Engineer: The target is a DNA-binding protein from Pseudomonas: MSKKITYEELMGLIAEAAVNHQQAETQRNSLRRELNALYKTYFTAYGHPYPNEPRKRIDPEDERFSGVLRFTDAAFQRWLAARYLTTSTKRKMRTLIQRLERSL

The starting nanobody is: QLQLVESGGGLVQPGGSLRLSCEASGFTLGFYVIGWYRQAPGKQRELVAFITPFGGTNYADSVKGRFTISRDNAKNTVYLQMNSLRPEDTAIYYCAKIDFDYGPGGDSPKDYWGKGTPVTVSS

The two are predicted to dock like this:
């Protein structure tokens, strides 16, 4: 198969990659807000295990946090996956833009 | 002292399989997100798969259906089963402890990396 990518084809790929990245970023941000709301929901319902240190970093090895970590796990997994997808789509978009820049 | 040791890499024909192992010492692997990353020559390191403390898994689109991440907490070890290998899977594969702040507003953690195990898929 003998084929060169045309300027129009490359611009189309860039546009698609840009939309994919924007959608991934929007989803990541939405899932982060959902995750943060779940932490608040849990601590409101069950109390913070260190009431004098409500901003203490959650240590995954501290079993007093195991309840909130289990409660939030599904949302955490979705947010983390969305974060990696955002990075991946950004890299693809950047690579295509760099290809355009080299061809002009 | 924290340590991640990858093993199981090697040379394999297209369509073949390999199982990578990542053994942790100095910490309990089952409390953390553990990821497999790979870096092909001249490319940036990319995520391949991760596993969460409660067994959630995620895969890059390029490996979905072919690779499986799993964990054996008794051996403090994470595995990457790689099936239907292709030449584009050729890379150095790294295991990483992904250290996120799990709380609200958590910022970027510092990952801890193994030394890597090379995988070559070639005729």
């Amino acid at each position: 198969m003998s084929k060169k990518i045309t300027y129009e084809e490359l611009m189309g790929l860039i546009a698609e990659a840009a939309v994919n990245h924007q959608q991934a970023e929007t989803q990541r941000n939405s899932l982060r807000r959902e995750l943060n709301a779940l932490y608040k929901t849990y601590f409101t319902a069950y109390g913070h295990p260190y009431p004098n240190e409500p901003r203490k970093r959650i240590d995954p090895e501290d079993e007093r946090f195991s309840g909130v970590l289990r409660f939030t796990d599904a949302a955490f997994q979705r947010w983390l996956a969305a974060r990696y997808l955002t990075t991946s789509t950004k890299r693809k978009m950047r690579t295509l833009i760099q290809r355009l820049e080299r061809s002009l | 002292q924290l340590q991640l040791v990858e093993s199981g890499g090697g040379l394999v024909q297209p369509g073949g399989s390999l199982r990578l192992s990542c053994e942790a010492s100095g910490f309990t692997l089952g409390f953390y997100v553990i990821g497999w990353y790979r870096q092909a020559p001249g490319k940036q390191r990319e995520l391949v798969a991760f596993i969460t403390p409660f067994g959630g898994t995620n895969y890059a689109d390029s490996v979905k259906g072919r690779f499986t991440i799993s964990r054996d907490n008794a051996k403090n070890t994470v595995y990457l089963q790689m099936n239907s290998l292709r030449p584009e899977d050729t890379a150095i594969y790294y295991c990483a402890k992904i250290d996120f702040d799990y709380g609200p507003g958590g910022d970027s953690p510092k990952d801890y990396w193994g030394k890597g195990t090379p995988v070559t898929v070639s005729s």

Where does it sit?

Analyst: Across the target's helical surface from Leu69 to Arg91, reaching Arg32, Tyr39 and the loop from Pro54 to Glu61. Numbering runs sequentially along each chain, without an antibody scheme. Every structure and outcome here is a computed prediction, plausible but unverified by measurement.

Engineer: Binder Ile98, in CDR3, only grazes target Tyr84. What does Ile98Met do to predicted binding?

Analyst: Nothing notable; predicted binding holds steady. Methionine rests against Tyr84, but binder Asp101 loses its packing with target Arg57, perhaps an even trade. The starting design remains the parent, the best so far.

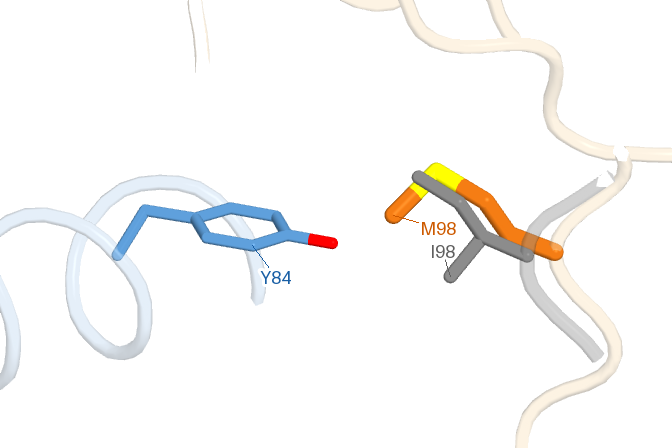
Ile98Met beside target Tyr84, with the old side chain gray, the new one orange and target residues blue. Here and below, any dashes link polar atoms that lie close in one sampled model; the discussion ignores those that don't recur across predictions.

Engineer: Binder Tyr32, in CDR1, lies against target Pro60 and Glu61 and hydrogen-bonds to the latter. Would a Tyr32Gln design be expected to lose grip?

Analyst: Yes, its predicted grip loosens greatly, so it is dropped. Glutamine keeps the hydrogen bond but loses the packing, which probably matters when nothing compensates.

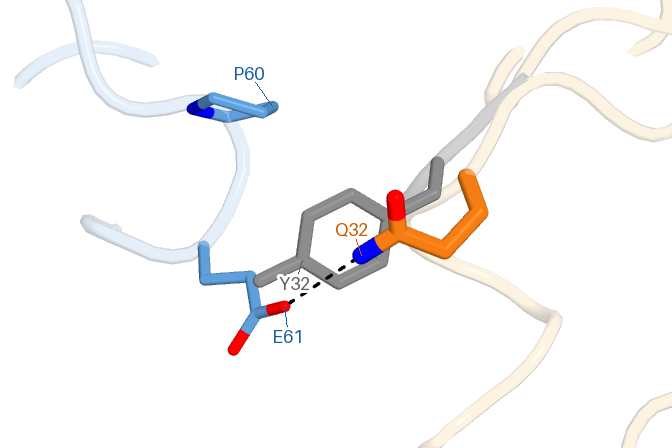
Tyr32Gln beside target Pro60 and Glu61.

Engineer: In CDR2, binder Asn58 touches target Ala81. In CDR3, Tyr102 contacts target Ile58, Pro60, Leu69 and Phe76, and its backbone bonds to Tyr39. Would Asn58Met with Tyr102Lys be a step backward?

Analyst: No, the prediction is more like standing still, and the parent stays. Methionine keeps Ala81, while lysine keeps Leu69, Phe76 and the backbone bond. Its long hydrocarbon stem may partly substitute for the ring.

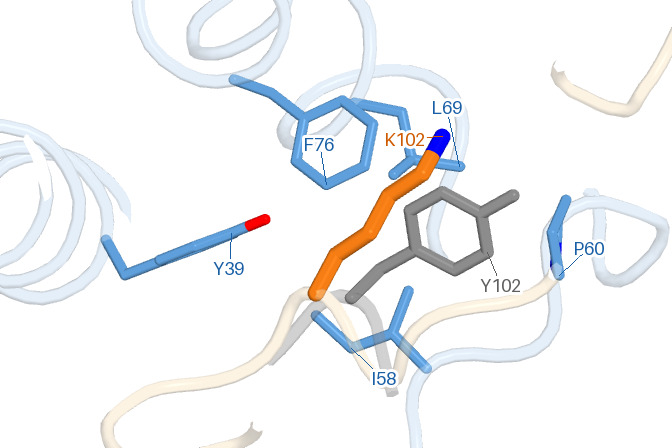
Tyr102Lys among target Tyr39, Ile58, Pro60, Leu69 and Phe76.

Engineer: Back at the binder ring on target Pro60 and Glu61, does Tyr32Lys weaken predicted binding?

Analyst: Yes, it does, so tyrosine stays. Lysine only brushes Glu61, and its complementary charge apparently cannot repay the lost packing and hydrogen bond.

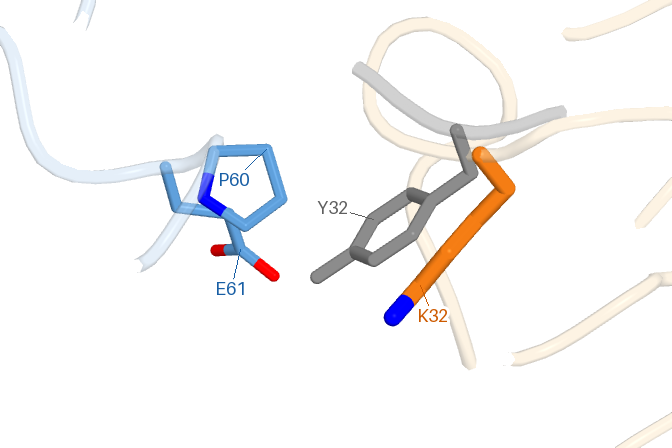
Tyr32Lys beside target Pro60 and Glu61.

Engineer: Consider Val33Ile, Phe54Leu, Phe100Arg and Gly103Phe together. Val33 touches target Phe76 and Leu80; Phe54, target Leu69, Arg70 and Asp73; Phe100, target Phe76, Trp79, Leu80 and Arg83. Gly103's backbone bonds to target Arg32. Is this design predicted to outperform the parent?

Analyst: No, it is predicted to underperform badly and is discarded. The binder shifts. Ile33 keeps valine's partners, Leu54 merely skims target Asp73, Arg100 turns toward target Leu69 and Thr72, and Phe103 trades its bond for contact with target Arg55. Lost aromatic packing may contribute, but no single replacement can be blamed.

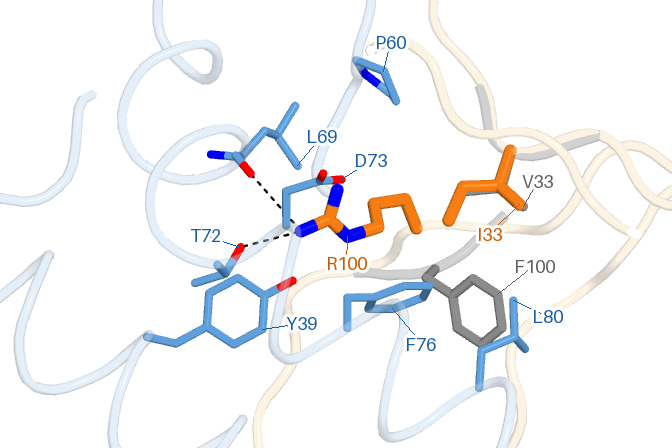
Phe100Arg and Val33Ile near target Leu69, Thr72, Phe76 and Leu80, with the old binder laid onto the new pose.

Engineer: Binder Phe31, in CDR1, leans on target Pro60 and Glu61. What does Phe31Arg do to modelled binding?

Analyst: It holds steady, and the parent is unchanged. Arginine keeps both contacts, hydrogen-bonds to their backbones and forms a salt bridge with target Glu63. Competition from water may leave those additions worth little.

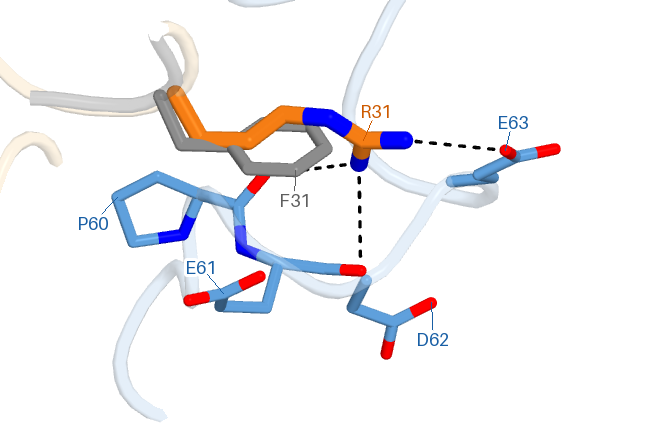
Phe31Arg beside target Pro60, Glu61, Asp62 and Glu63.

Engineer: Binder Val33, in CDR1, sits against target Phe76 and Leu80. Would Val33Ile alone be expected to lose grip?

Analyst: No, its predicted grip tightens, making this the new parent. Isoleucine has the same partners, and its extra carbon probably fills that hydrophobic space better, although binder Asn58 eases away from target Ala81.

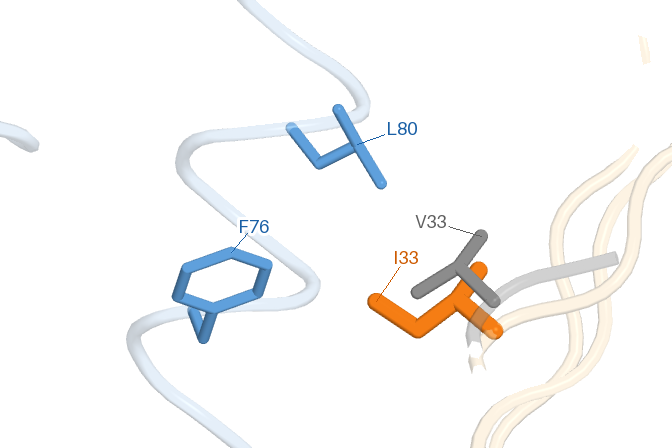
Val33Ile against target Phe76 and Leu80.

Engineer: Binder Asn58 now grazes target Gln77 and Ala81, while Tyr102 covers target Ile58, Pro60, Leu69 and Phe76. Would Asn58Leu with Tyr102Pro be a step backward?

Analyst: Yes, predicted binding worsens sharply, so the parent stays. Leucine meets target Ala81, and proline meets target Tyr39 and Ile58. The binder shifts, losing framework hydrogen bonds to target Tyr84 and Arg91. That movement may explain the loss, though either replacement could cause it.

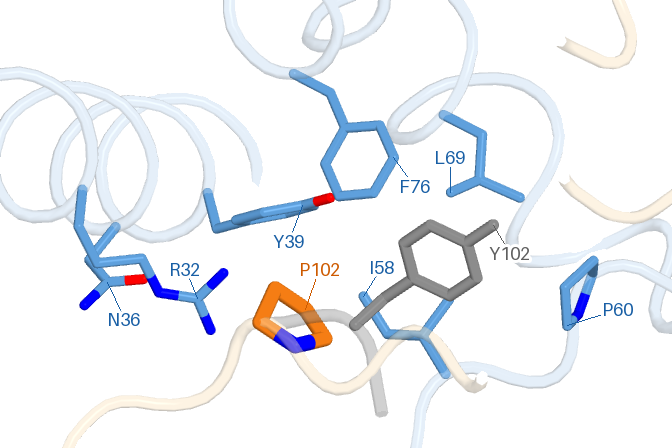
Tyr102Pro among target Tyr39, Ile58, Pro60, Leu69 and Phe76.

Engineer: Take Ile33Val, Phe100Asn, Tyr102Phe and Pro109Arg. Binder Ile33, Phe100 and Tyr102 surround target Phe76, with Phe100 also reaching Trp79, Leu80 and Arg83; binder Pro109 brushes that arginine. Can I order this without expecting to lose binding?

Analyst: No, binding is predicted to drop, and we keep the parent. Phe102 preserves the ring's packing, but Val33 hardly reaches its partners, Asn100 retains only target Phe76, and Arg109 approaches the like-charged target Arg57. Thinner hydrophobic coverage of the helix is a plausible cause.

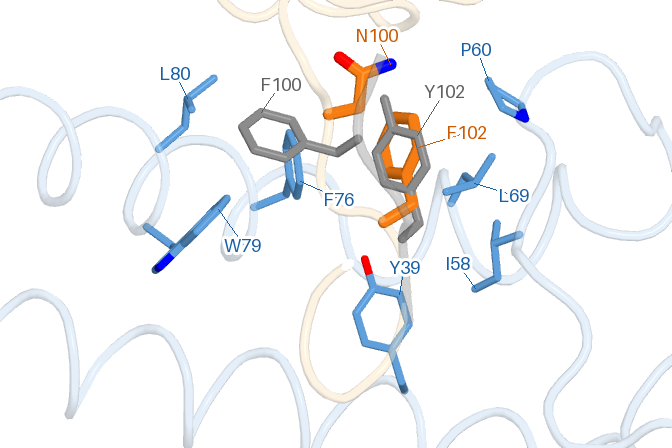
Tyr102Phe and Phe100Asn near target Ile58, Leu69, Phe76, Trp79 and Leu80.

Engineer: Now Phe50Tyr, Pro53Leu, Phe100Ile and Pro109Arg. In CDR2, Phe50 touches target Gln77, Leu80, Ala81 and Tyr84, while Pro53 has no stable partner. Phe100 and Pro109 sit as before, by target Arg83. Is this design predicted to outperform the parent?

Analyst: Yes, it is, and all four replacements carry forward. Tyr50 keeps target Leu80 and hydrogen-bonds to Ala81's backbone. Leu53 reaches target Pro60 and Leu69, Ile100 holds target Phe76, Trp79 and Leu80, and Arg109 lies against target Arg57 despite their charges. The added bond and nonpolar contact may help, but the credit cannot be divided.

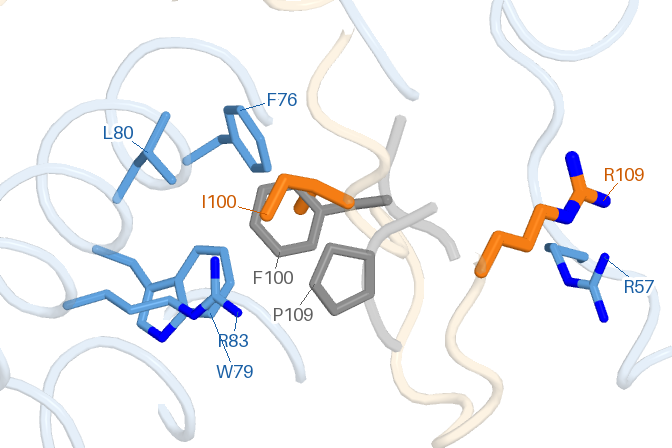
Phe100Ile and Pro109Arg near target Arg57, Phe76, Trp79, Leu80 and Arg83.

Engineer: Binder Ile98 has no lasting contact in this parent. Does Ile98Glu weaken predicted binding?

Analyst: No, it looks unaffected, so isoleucine stays. Glutamate hydrogen-bonds to target Tyr84 while binder Ile100 leaves target Leu80, possibly cancelling the benefit.

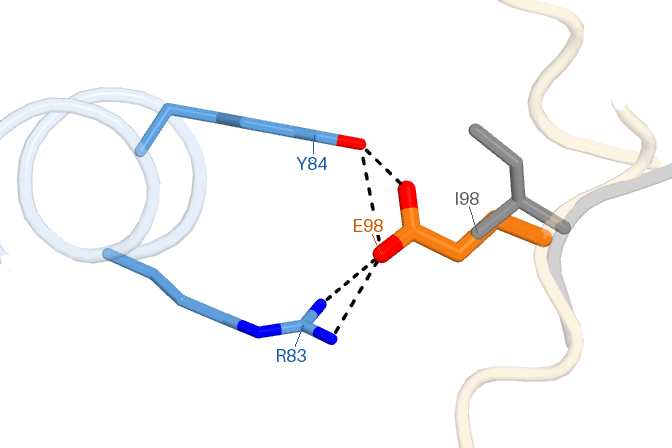
Ile98Glu beside target Arg83 and Tyr84.

Engineer: Binder Tyr32 and Tyr50 hydrogen-bond to target Glu61 and Ala81, respectively; binder Asn58 and Asp107 skim target Ala81 and Arg57. What does combining Tyr32Phe, Tyr50Phe, Asn58Arg and Asp107Phe do?

Analyst: It greatly weakens predicted binding and is set aside. Both hydroxyl bonds vanish, Phe32 scarcely reaches target Pro60, Phe107 finds no partner, and Arg58 comes near target Arg78. Lost bonds and charge repulsion could both contribute.

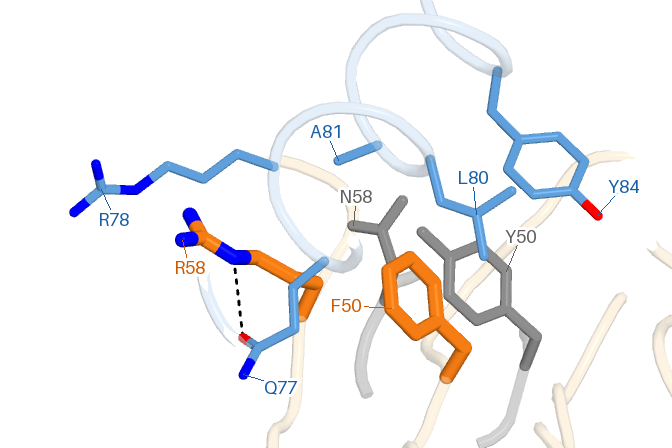
Tyr50Phe and Asn58Arg near target Gln77, Arg78, Leu80, Ala81 and Tyr84.

Engineer: Binder Tyr102 covers target Ile58, Pro60, Leu69 and Phe76, its backbone bonded to Tyr39, and Asp107 grazes target Arg57. Would Tyr102Pro with Asp107Ile be expected to lose grip?

Analyst: No, predicted grip stays the same, as does the parent. Proline nestles against target Tyr39, Ile58 and Phe76, and Ile107's backbone bonds to target Arg57. Binder Ile100 exchanges target Phe76 and Leu80 for Arg83, so gains and losses may balance.

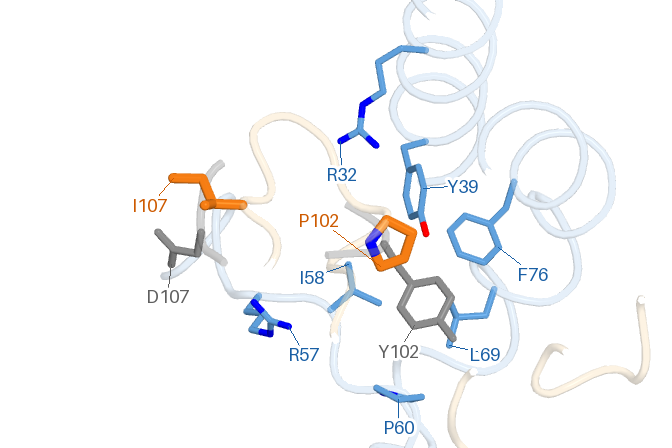
Tyr102Pro and Asp107Ile near target Tyr39, Arg57, Ile58 and Phe76.

Engineer: Starting from those same tyrosine contacts, would Tyr102Pro alone be a step backward?

Analyst: No, it is predicted to stand still, and the parent remains. Proline again touches target Tyr39, Ile58 and Phe76, and its backbone bonds to Arg32. Binder Asp101 gains a hydrogen bond to target Ile58's backbone, perhaps helping offset the missing aromatic ring.

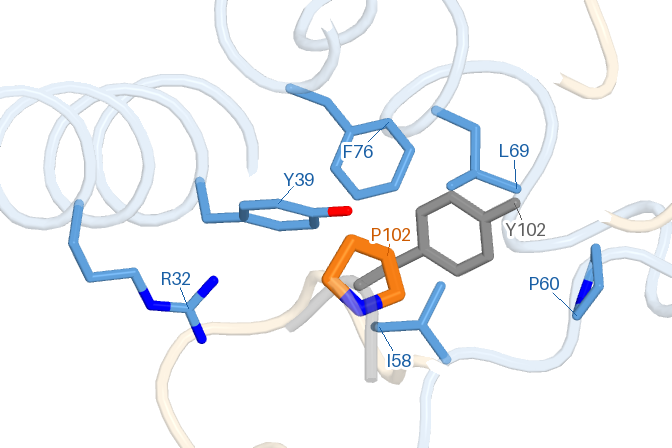
Tyr102Pro among target Arg32, Tyr39, Ile58 and Phe76.

Engineer: Consider Phe31Ala, Ile34Asn, Phe54Ile and Gly103Trp. Phe31 touches target Pro60 and Glu61, Ile34 has no target partner, Phe54 covers target Leu69, Arg70 and Asp73, and Gly103 bonds to target Arg32. Can I order this without expecting weaker binding?

Analyst: No, predicted binding falls steeply, so none is kept. Trp103 spreads across target Tyr39, Phe43 and the loop but loses the Arg32 bond. Ala31 retains only target Glu61, and Ile54 only target Asp73. Lost packing may hurt, and polar Asn34 could disturb the nanobody's core.

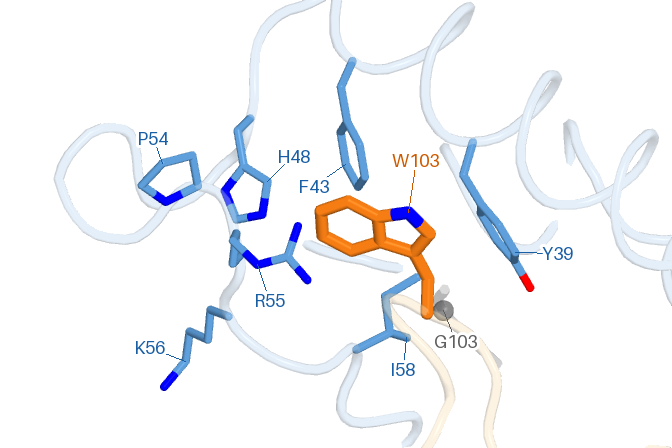
Gly103Trp among target Tyr39, Phe43, Pro54, Arg55 and Ile58.

Engineer: Binder Phe31 and Tyr32 both rest on target Pro60 and Glu61. Does Phe31Tyr with Tyr32Thr weaken predicted binding?

Analyst: No, it looks unaffected, and the parent stays. Tyr31 keeps the packing, while Thr32 loses contact. New CDR3 links to target Asn36, Tyr39 and Arg57 may compensate, so the ring at binder position 32 is not always needed.

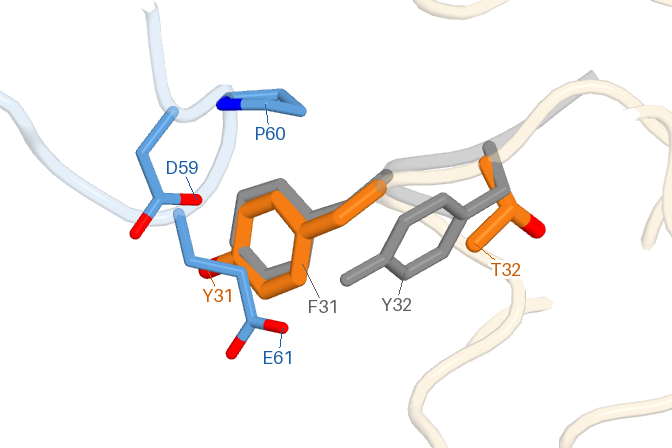
Phe31Tyr and Tyr32Thr beside target Asp59, Pro60 and Glu61.

Engineer: Take Tyr50Phe, Phe54Leu, Ile100Arg and Tyr102Leu. Tyr50 holds target Leu80 and Ala81, Phe54 and Tyr102 share target Leu69, and Ile100 touches target Phe76, Trp79 and Leu80. Is this design predicted to outperform the parent?

Analyst: No, predicted performance is on par, so it is not adopted. The binder repositions: Phe50 spreads along the helix, Leu54's backbone bonds to target Asp73, Arg100 forms a salt bridge with that aspartate, and Leu102 meets target Arg32, Phe76 and Trp79. This may be a different but comparable fit.

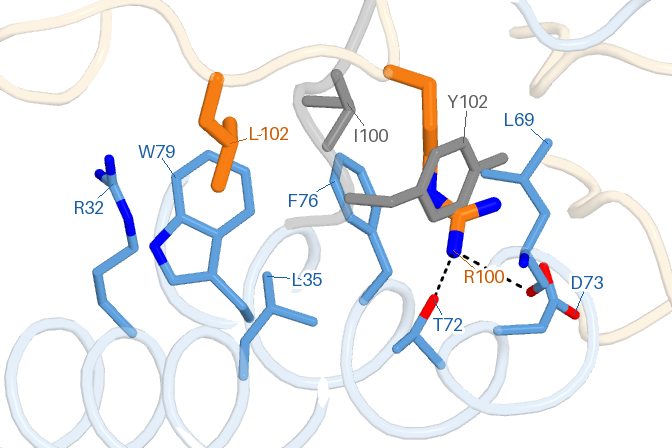
Tyr102Leu and Ile100Arg near target Arg32, Asp73, Phe76 and Trp79, with the old binder laid onto the new pose.

Engineer: Binder Ser108, in CDR3, has no regular target partner. What does Ser108Asp do to predicted binding?

Analyst: Nothing notable, and the parent stands. Aspartate finds no stable partner either, which probably explains the lack of effect.

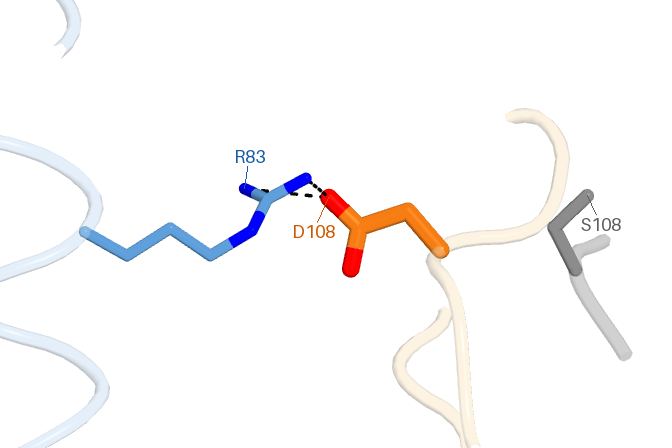
Ser108Asp near target Arg83, with the old binder laid onto the new pose.

Engineer: Binder Tyr102 still bridges the target's loop and Phe76, and Ser108 is free. Would Tyr102Pro with Ser108Asp be expected to lose grip?

Analyst: No, its predicted grip tightens, and both are kept. Proline sits against target Tyr39, Ile58 and Phe76, and Asp108 now forms a salt bridge with target Arg83. Binder Asp101 and Pro104 add hydrogen bonds to target Ile58 and Arg55. Neither replacement helps alone, so proline may reshape CDR3 enough to bring aspartate within reach.

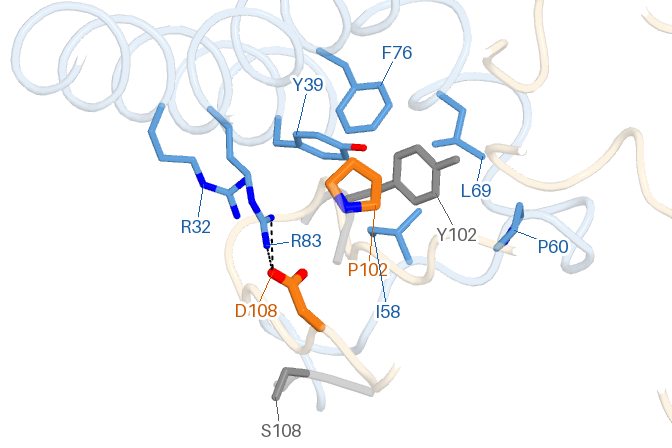
Tyr102Pro and Ser108Asp near target Tyr39, Ile58, Phe76 and Arg83.

Engineer: Which design is best overall?

Analyst: That one, which is predicted to bind far better than the start. It carries Val33Ile, Phe50Tyr, Pro53Leu, Phe100Ile, Tyr102Pro, Ser108Asp and Pro109Arg.

Its sequence is: QLQLVESGGGLVQPGGSLRLSCEASGFTLGFYIIGWYRQAPGKQRELVAYITLFGGTNYADSVKGRFTISRDNAKNTVYLQMNSLRPEDTAIYYCAKIDIDPGPGGDDRKDYWGKGTPVTVSS

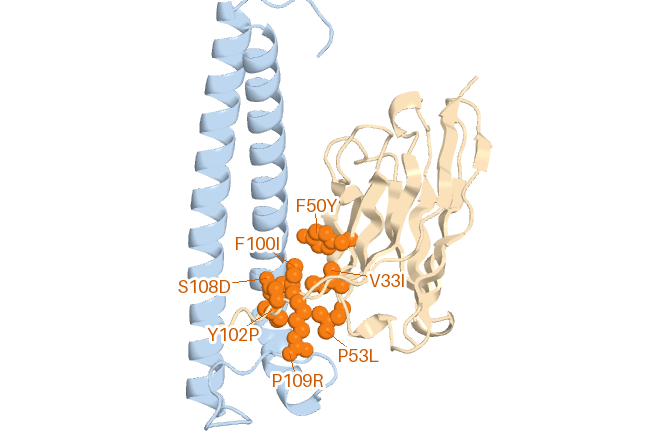
The final complex, with the target pale blue, the binder pale orange and side chains that differ from the start as orange spheres.

Engineer: What does this target want from a binder?

Analyst: The predictions favor hydrophobic cover for target Phe76, Trp79 and Leu80, supplied by binder Ile33, Tyr50, Ile100 and Pro102. Only Val33Ile improves the design as a single replacement. Binder Pro102 and the acidic Asp108 are favored as a pair, with Asp108 facing target Arg83.

Around that center, the favored design keeps aromatic Phe31 and Tyr32 on target Pro60 and Glu61, Phe54 on target Leu69, Arg70 and Asp73, and framework Tyr37 and Leu47 on target Tyr84.

The predictions disfavor glutamine or lysine at binder position 32. They also caution against bulky rings at 103, asparagine at 100 and arginine at 58, though those appear only alongside other replacements.